# Designing a nanobody against flagellar protein FliT

The target is flagellar protein FliT from Vibrionaceae: MSLDDVEVQMKHYIDSLEEFREVLFKRQLQWFELVEQQLDLMTPDKRREIAPYISEFNEDLAQLNTLIPNISEPLNHRLVLLRRYLNDD

The starting nanobody, numbered sequentially along its chain like the target, is: QVQLQESGGGLVQAGGSLKLSCTASGLTVSNYSMGWFRQIARKKREFVASISARGGRTNYLDSVKGRFIISRDDAKNTLYLQMNSLKPEDTAVYYCAATIRRGRLDDEDKYDYWGQGTQVTVSS

Computed backbone of the complex, before any changes:
């Protein structure tokens, strides 16, 4: 395995994280739409009963949305450093 | 137990300003979409302004755009409505409301938590 092969593998992992981020975004849009539809079928009392569960789940989703870039940005920086080394510039 | 408590209403001259507050207990304001509605006696509640959960996206009744500003302070768990250039038509009981929904926030039927209301009276 060459250093060029290492660079390719590093880029593949970074690209996979961006693909995962896009899939998660689409899933979250579907989740919000599903919740709207289910809430329309409930009484106000039932909606108030489940609201804390939905609220906390949405907060955890928001935390997940920050986690992926916190990992992918350093990984991309490390790829940039390897590319500079390989170019010897 | 969820409770929303409005304050800051009162009597003001036309052209004046008021700032309404809504302090929440039993829910975290940033995790809910919040709205202000107003009611003139015997009429259906009218949407005034909303702010979406977490993202802070705002929406306003056309007649109050540019005059009213909805905001929240997460540290104080409080929703605000800054009301400027007040007109006699703005006279109403103002209600704070909350929902876990992210859309259709101008529909009063989508809100499941309500305050008791605060009177705003604008004299000519």
């Amino acid at each position: 395995m060459s250093l060029d092969d290492v660079e390719v593998q590093m880029k593949h992992y970074i690209d996979s994280l961006e693909e995962f981020r896009e899939v998660l975004f689409k899933r979250q849009l579907q989740w919000f739409e599903l919740v709207e539809q289910q809430l329309d079928l409930m009484t106000p009392d039932k909606r108030r009963e489940i609201a804390p569960y939905i609220s906390e789940f949405n907060e955890d989703l928001a935390q997940l949305n920050t986690l992926i870039p916190n990992i992918s940005e350093p990984l991309n920086h490390r790829l940039v450093l390897l590319r500079r080394y390989l170019n010897d510039d | 137990q969820v409770q929303l408590q409005e304050s800051g209403g009162g009597l003001v001259q036309a052209g004046g300003s008021l700032k309404l507050s809504c302090t929440a207990s039993g829910l975290t304001v940033s995790n809910y979409s919040m709205g202000w509605f107003r009611q003139i006696a015997r009429k259906k509640r009218e949407f005034v302004a909303s702010i979406s959960a977490r993202g802070g996206r705002t929406n306003y009744l056309d007649s109050v755009k540019g005059r009213f500003i909805i905001s929240r302070d997460d540290a104080k768990n409080t929703l605000y409505l800054q009301m400027n250039s007040l007109k006699p038509e703005d006279t109403a009981v103002y209600y704070c409301a909350a929902t876990i929904r992210r859309g259709r926030l101008d529909d009063e039927d989508k809100y499941d938590y309500w305050g008791q209301g605060t009177q705003v009276t604008v004299s000519s």

All structures and mutation effects described here come from computer predictions, and none has been measured.

## CDR3 and CDR2 against the target's helices

Q: What happens when the binder's CDR3 loop receives I100D+Y113L?

A: Predicted affinity is lower than for the starting design. Ile100 originally rests against the target's Leu39, Ala51 and Ile54, while Tyr113 lies along target Arg48 and hydrogen bonds to its backbone. The mutant cannot be placed reliably. Charge in a greasy patch and the loss of the tyrosine are both plausible costs, but the pair does not separate them.

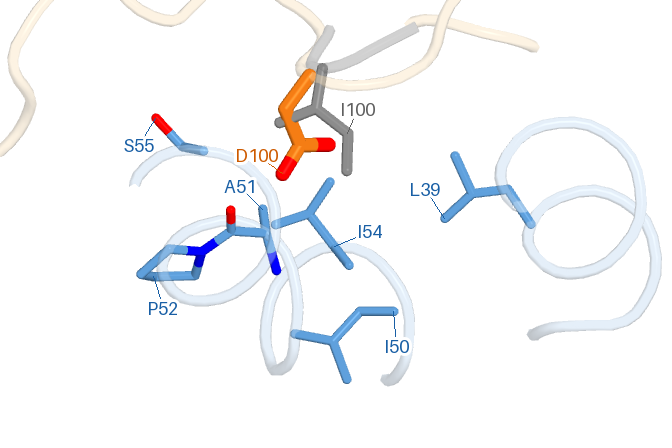
I100D, overlaid on the earlier pose near target Leu39, Ala51 and Ile54, with the old side chain gray, the new one orange and target residues blue. Here and below, any dashes link polar atoms that lie close in one sampled model; the text follows the consensus of the predictions, so the two can differ.

Q: How does R54I, in CDR2, compare with the starting design?

A: The predicted effect is neutral. Binder Arg54 leans on target Ala62, whereas the isoleucine only grazes target Phe32 and Asn58. Binder Lys110 also gains a salt bridge to target Asp40, without a net benefit. The starting design remains the best design so far.

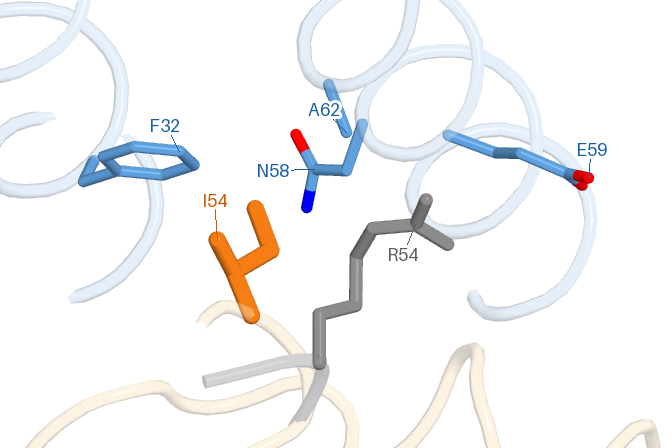
R54I beside target Phe32, Asn58, Glu59 and Ala62.

Q: What does R101W do in CDR3?

A: Its predicted effect is negative. Binder Arg101 lies against target Glu36 and Leu39 and forms salt bridges with Glu36 and Asp40, although it also sits near the like-charged Arg47. Tryptophan gives no dependable binding arrangement. It removes the repulsion, but sacrifices the salt bridges and may be too bulky here.

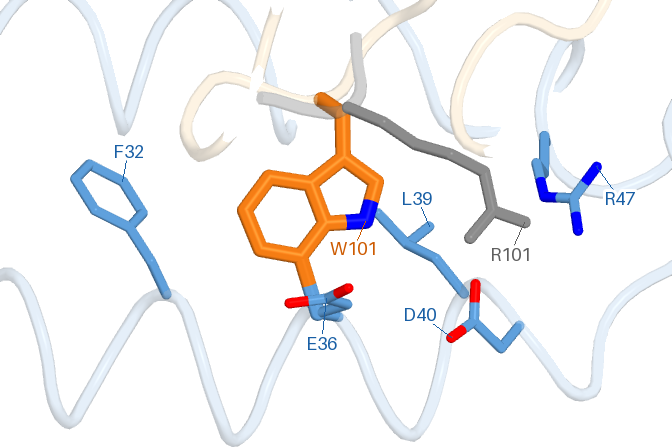
R101W with target Glu36, Leu39, Asp40 and Arg47.

Q: How does the binder respond to D109F+D112L, further along CDR3?

A: Predicted affinity falls. Binder Asp109 only brushes target Arg47, but Asp112 nestles against it, forms a salt bridge with it and makes a backbone hydrogen bond to target Arg48. The mutant's position is uncertain. Hydrophobic side chains probably suit this basic patch poorly, though either mutation could be responsible.

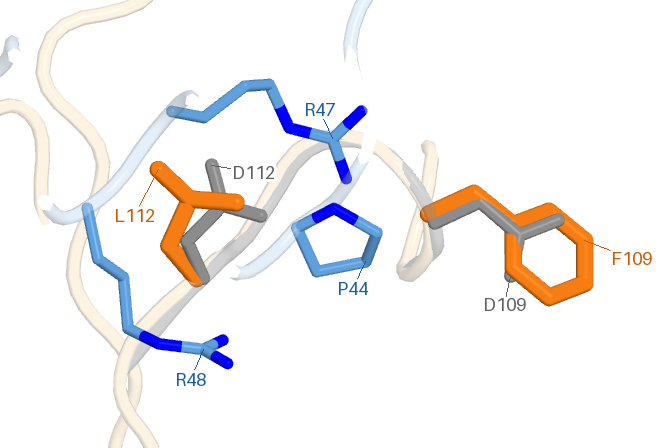
D109F+D112L, overlaid on the earlier pose near target Pro44, Arg47 and Arg48.

Q: What follows from R101Q+G103A?

A: The predicted effect is negative, and no reliable complex emerges. Glutamine cannot keep Arg101's salt bridges to target Glu36 and Asp40. Alanine adds a methyl group where binder Gly103 lightly meets Glu36, and it restricts the backbone. Their separate contributions are unknown.

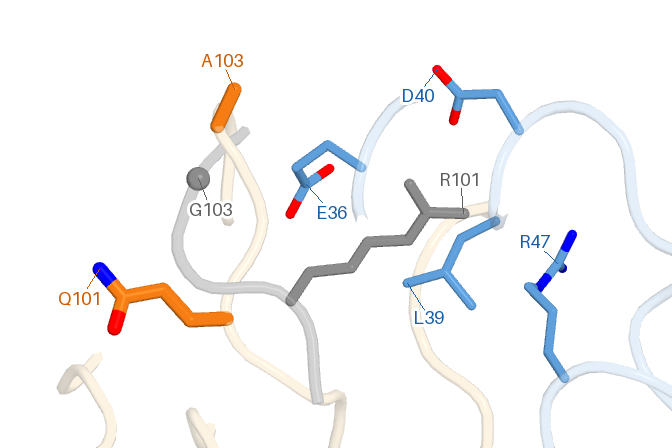
R101Q+G103A, overlaid on the earlier pose near target Glu36, Leu39, Asp40 and Arg47.

Q: What about D112G on its own?

A: Predicted affinity is lower, so the starting design is still the best design so far. Glycine removes the binder carboxylate that pairs with target Arg47, and the mutant has no well-defined placement. This suggests that the Asp112 side chain matters, although glycine may also loosen the loop.

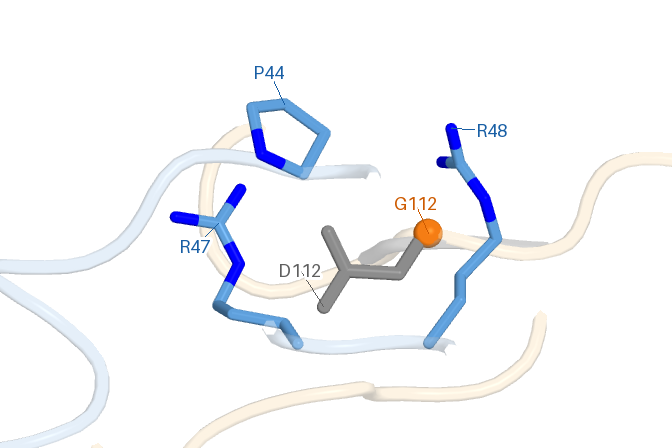
D112G, overlaid on the earlier pose near target Pro44, Arg47 and Arg48.

## The CDR3 stretch from 100 to 109

Q: What is the effect of R101F+R102W?

A: Predicted affinity is higher, and this mutant becomes the best design so far. Binder Phe101 gives up the arginine's salt bridges but lies against target Glu36, Leu39, Asp40 and Arg47, with no charge to repel Arg47. Trp102 keeps Arg102's contact with target Phe32 and its backbone hydrogen bond to Glu36, while adding close contact with Val35 and Glu36.

Elsewhere, binder Ile100 reaches target Ser55, and binder Gly103 and Asp109 gain backbone hydrogen bonds to Glu36 and Arg47, respectively. Tyr113 loses its hydrogen bond to Arg48. The rings plausibly cover nonpolar surface well enough to offset the lost salt bridges, but neither mutation can be credited alone.

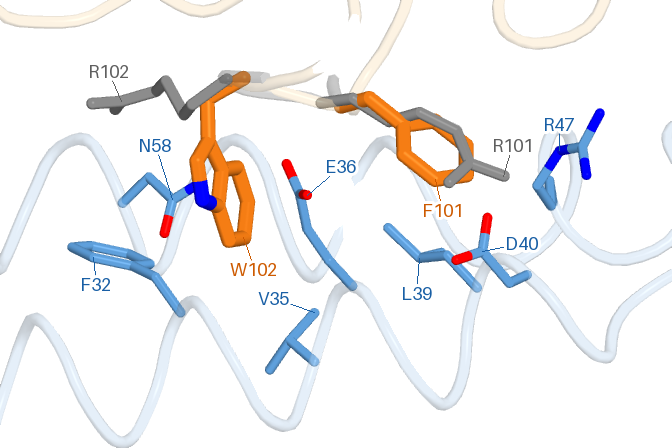
R101F+R102W with target Phe32, Val35, Glu36, Leu39, Asp40 and Arg47.

Q: With both rings in place, what does D109N do?

A: Predicted affinity is essentially unchanged, and the mutation is not kept. Asparagine makes the same backbone hydrogen bond to target Arg47 as aspartate, so the binder's charge at this position seems unimportant.

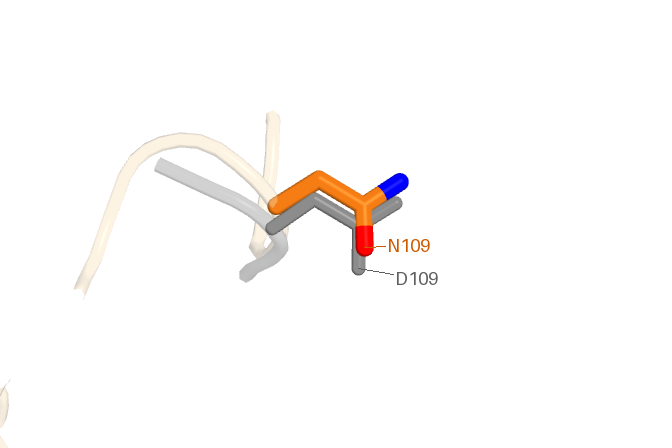
D109N, with no target residue near enough to be drawn.

Q: How does G103S fare?

A: The predicted effect is positive, making this the best design so far. Binder Ser103 retains glycine's backbone hydrogen bond to target Glu36 and adds a side-chain hydrogen bond to the same residue. A small hydroxyl-bearing side chain appears well matched to the neighbouring carboxylate.

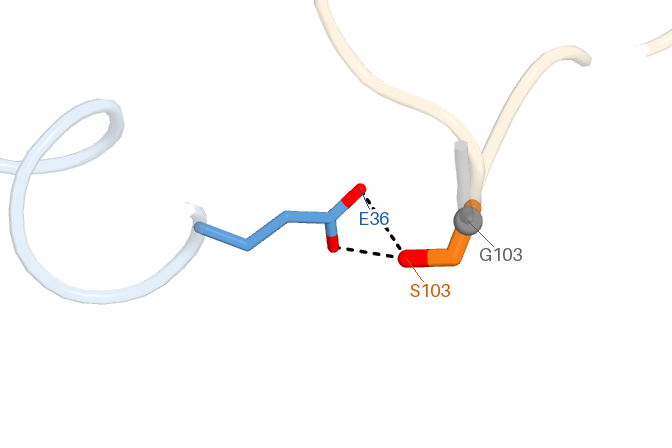
G103S beside target Glu36.

Q: What does I100E do to that design?

A: Predicted affinity is far lower. Binder Ile100 sits among target Leu39, Ala51, Ile54 and Ser55, and with glutamate the complex cannot be modelled with confidence. Burying a carboxylate on this mostly nonpolar surface is probably costly, which would also fit the earlier mutant containing I100D.

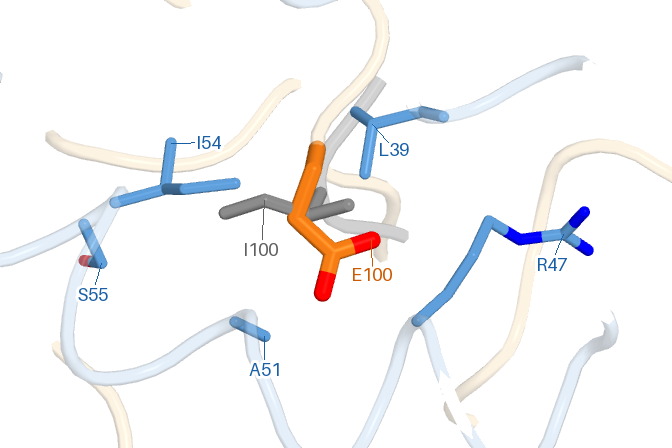
I100E with target Leu39, Arg47, Ala51, Ile54 and Ser55.

Q: And at the next position, F101V?

A: The predicted effect is strongly negative, leaving no trustworthy binding arrangement. Valine is hydrophobic but probably too short to span target Glu36, Leu39, Asp40 and Arg47 as Phe101 does. Since tryptophan also fared poorly in the starting design, shape seems to matter beyond hydrophobicity.

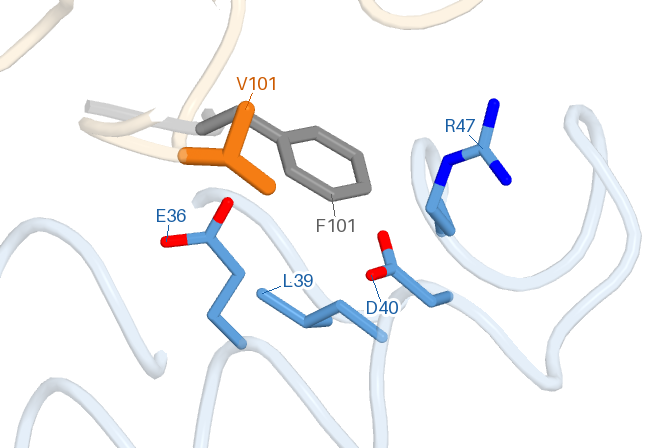
F101V with target Glu36, Leu39, Asp40 and Arg47.

Q: What comes of S103M?

A: Predicted affinity drops sharply, and the binder's placement becomes uncertain. Methionine lacks the hydroxyl that bonds to target Glu36, and its length may crowd the helix. Lost hydrogen bonding is unlikely to be the whole explanation, because glycine was tolerated. Ser103 stays.

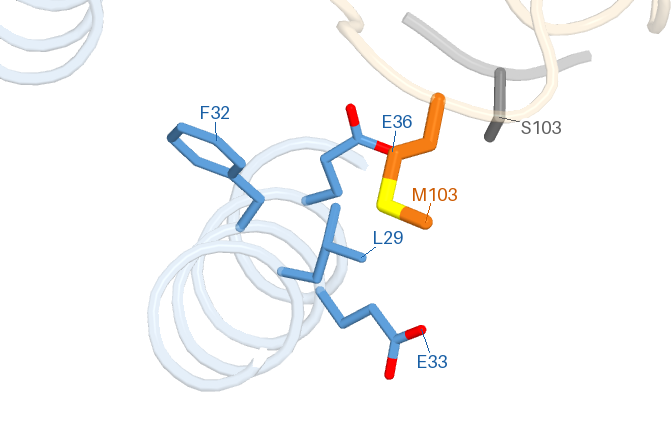
S103M with target Leu29, Phe32, Glu33 and Glu36.

## CDR2 and its CDR3 neighbours

Q: What does R54I do in a binder that now carries Phe101, Trp102 and Ser103?

A: Here predicted affinity is higher, and the mutant becomes the best design so far. Binder Arg54 has only a glancing contact with target Ala62, while the isoleucine settles against target Phe32, Asn58 and Leu61. Binder Asn31, in CDR1, gains contact with target Ser55 and a backbone hydrogen bond to Asn58, and Ile100 trades contact with Ser55 for Arg47.

The same mutation was neutral in the starting design. The altered CDR3 may position CDR2 so that isoleucine reaches the hydrophobic surface, so a mutation's value can depend on its background.

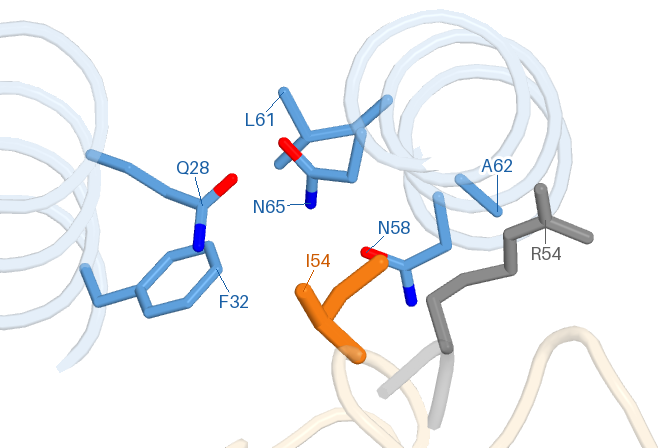
R54I, with the old binder overlaid on the new pose, near target Phe32, Asn58, Leu61 and Ala62.

Q: How does Y113N, at the end of CDR3, compare?

A: Predicted affinity is about the same. Binder Tyr113 rests on target Arg48 and Ala51, whereas asparagine only skims Arg48. Those ring contacts appear dispensable in this design, though the mutation offers no gain and is not carried forward.

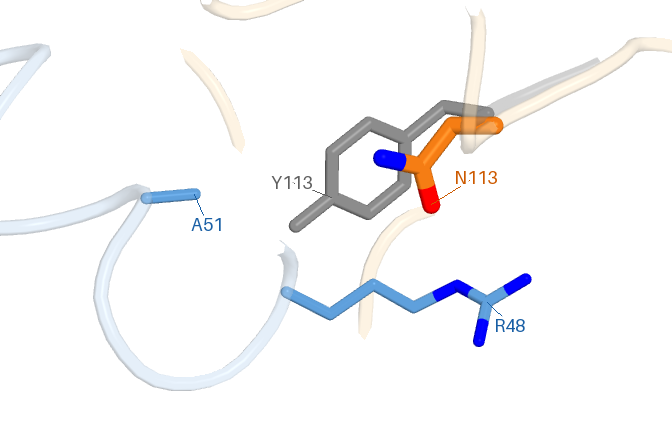
Y113N beside target Arg48 and Ala51.

Q: What is the result of W102D?

A: The predicted effect is negative. By now, binder Trp102 contacts target Trp31, Phe32, Val35, Glu36, Ile54 and Asn58, and hydrogen bonds to Asn58. Aspartate keeps only the Phe32 contact and the backbone hydrogen bond to Glu36.

The binder's own Ile54 picks up target Phe25, Gln28 and Leu29, but Ile100 loses Arg47, Tyr113 loses Ala51 and Lys110 loses its salt bridge to Asp40. A small acid probably cannot fill the tryptophan's largely hydrophobic site, letting the binder shift.

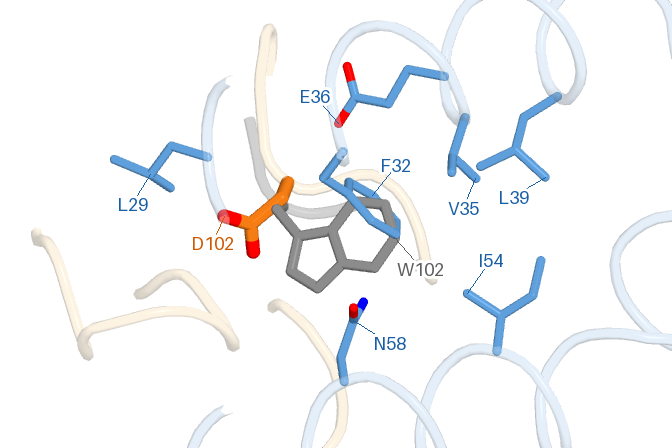
W102D with target Phe32, Val35, Glu36, Ile54 and Asn58.

Q: What does R57N change in CDR2?

A: The predicted effect is neutral, so Arg57 is retained. It makes only faint contact with target Phe25, and asparagine makes no consistent contact at all. This binder position seems peripheral.

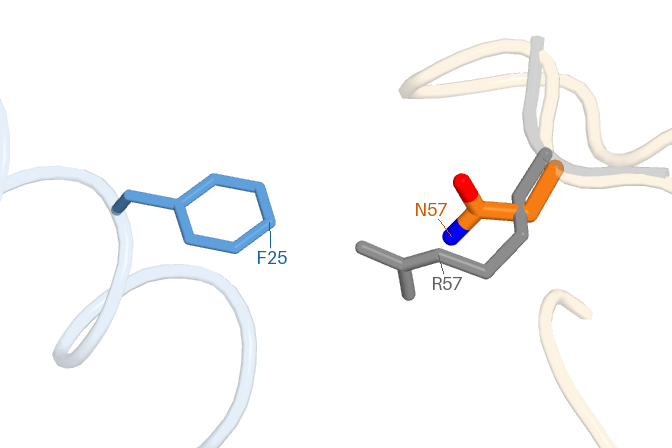
R57N near target Phe25.

Q: How does the binder take D112N?

A: Predicted affinity is lower, and Asp112 stays. The aspartate fits against target Pro44, Arg47 and Arg48, with a salt bridge to Arg47 and a backbone hydrogen bond to Arg48. Asparagine loses these bonds and only brushes the arginines. Because the side chains are similar in size, charge is the likely difference, consistent with the glycine and leucine mutants.

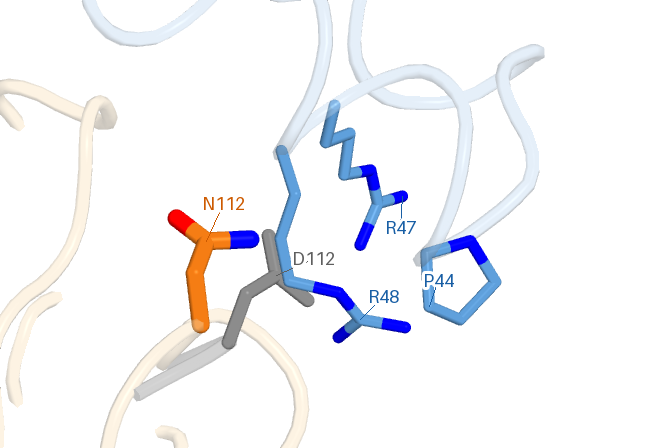
D112N with target Pro44, Arg47 and Arg48.

## The interface as a whole

The best design overall carries R54I+R101F+R102W+G103S. Its predicted affinity is far higher than the starting design's, although its modelled interface is only moderately confident.

Its sequence is: QVQLQESGGGLVQAGGSLKLSCTASGLTVSNYSMGWFRQIARKKREFVASISAIGGRTNYLDSVKGRFIISRDDAKNTLYLQMNSLKPEDTAVYYCAATIFWSRLDDEDKYDYWGQGTQVTVSS

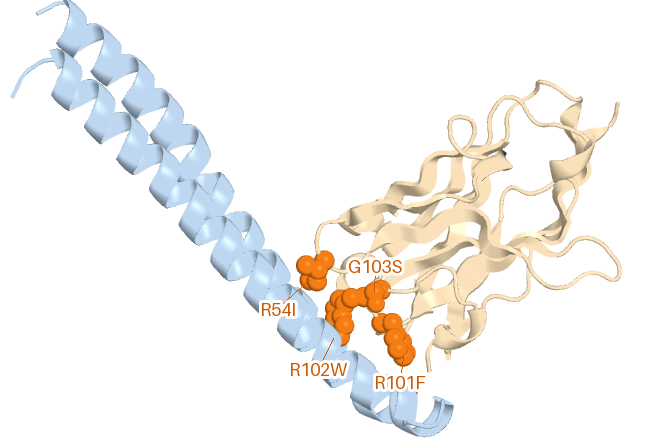
The final complex, with the target pale blue, the binder pale orange and side chains that differ from the start as orange spheres.

The predictions favor a binder that covers the nonpolar surface of FliT's helices with well-fitted side chains. Binder position 100 suits isoleucine against target Leu39, Ala51 and Ile54. Position 101 suits phenylalanine between Leu39 and Arg47, alongside tryptophan at 102 over Phe32 and Val35. With that CDR3 in place, isoleucine at binder position 54 extends the coverage to Leu61.

Around this core, the predictions favor matched polar partners: binder Ser103 for target Glu36, and a negatively charged Asp112 for Arg47. Binder Arg104 and Lys110 form salt bridges to the acidic Glu36 and Asp40 patch, and CDR1's Asn31 and Tyr32 meet the target around Ser55, but none of these was mutated. Positions 57, 109 and 113 each tolerate asparagine.

The changes to avoid, on these predictions, are acids at binder positions 100 and 102, valine or tryptophan at 101, a long hydrophobic side chain at 103, and loss of the negative charge at 112.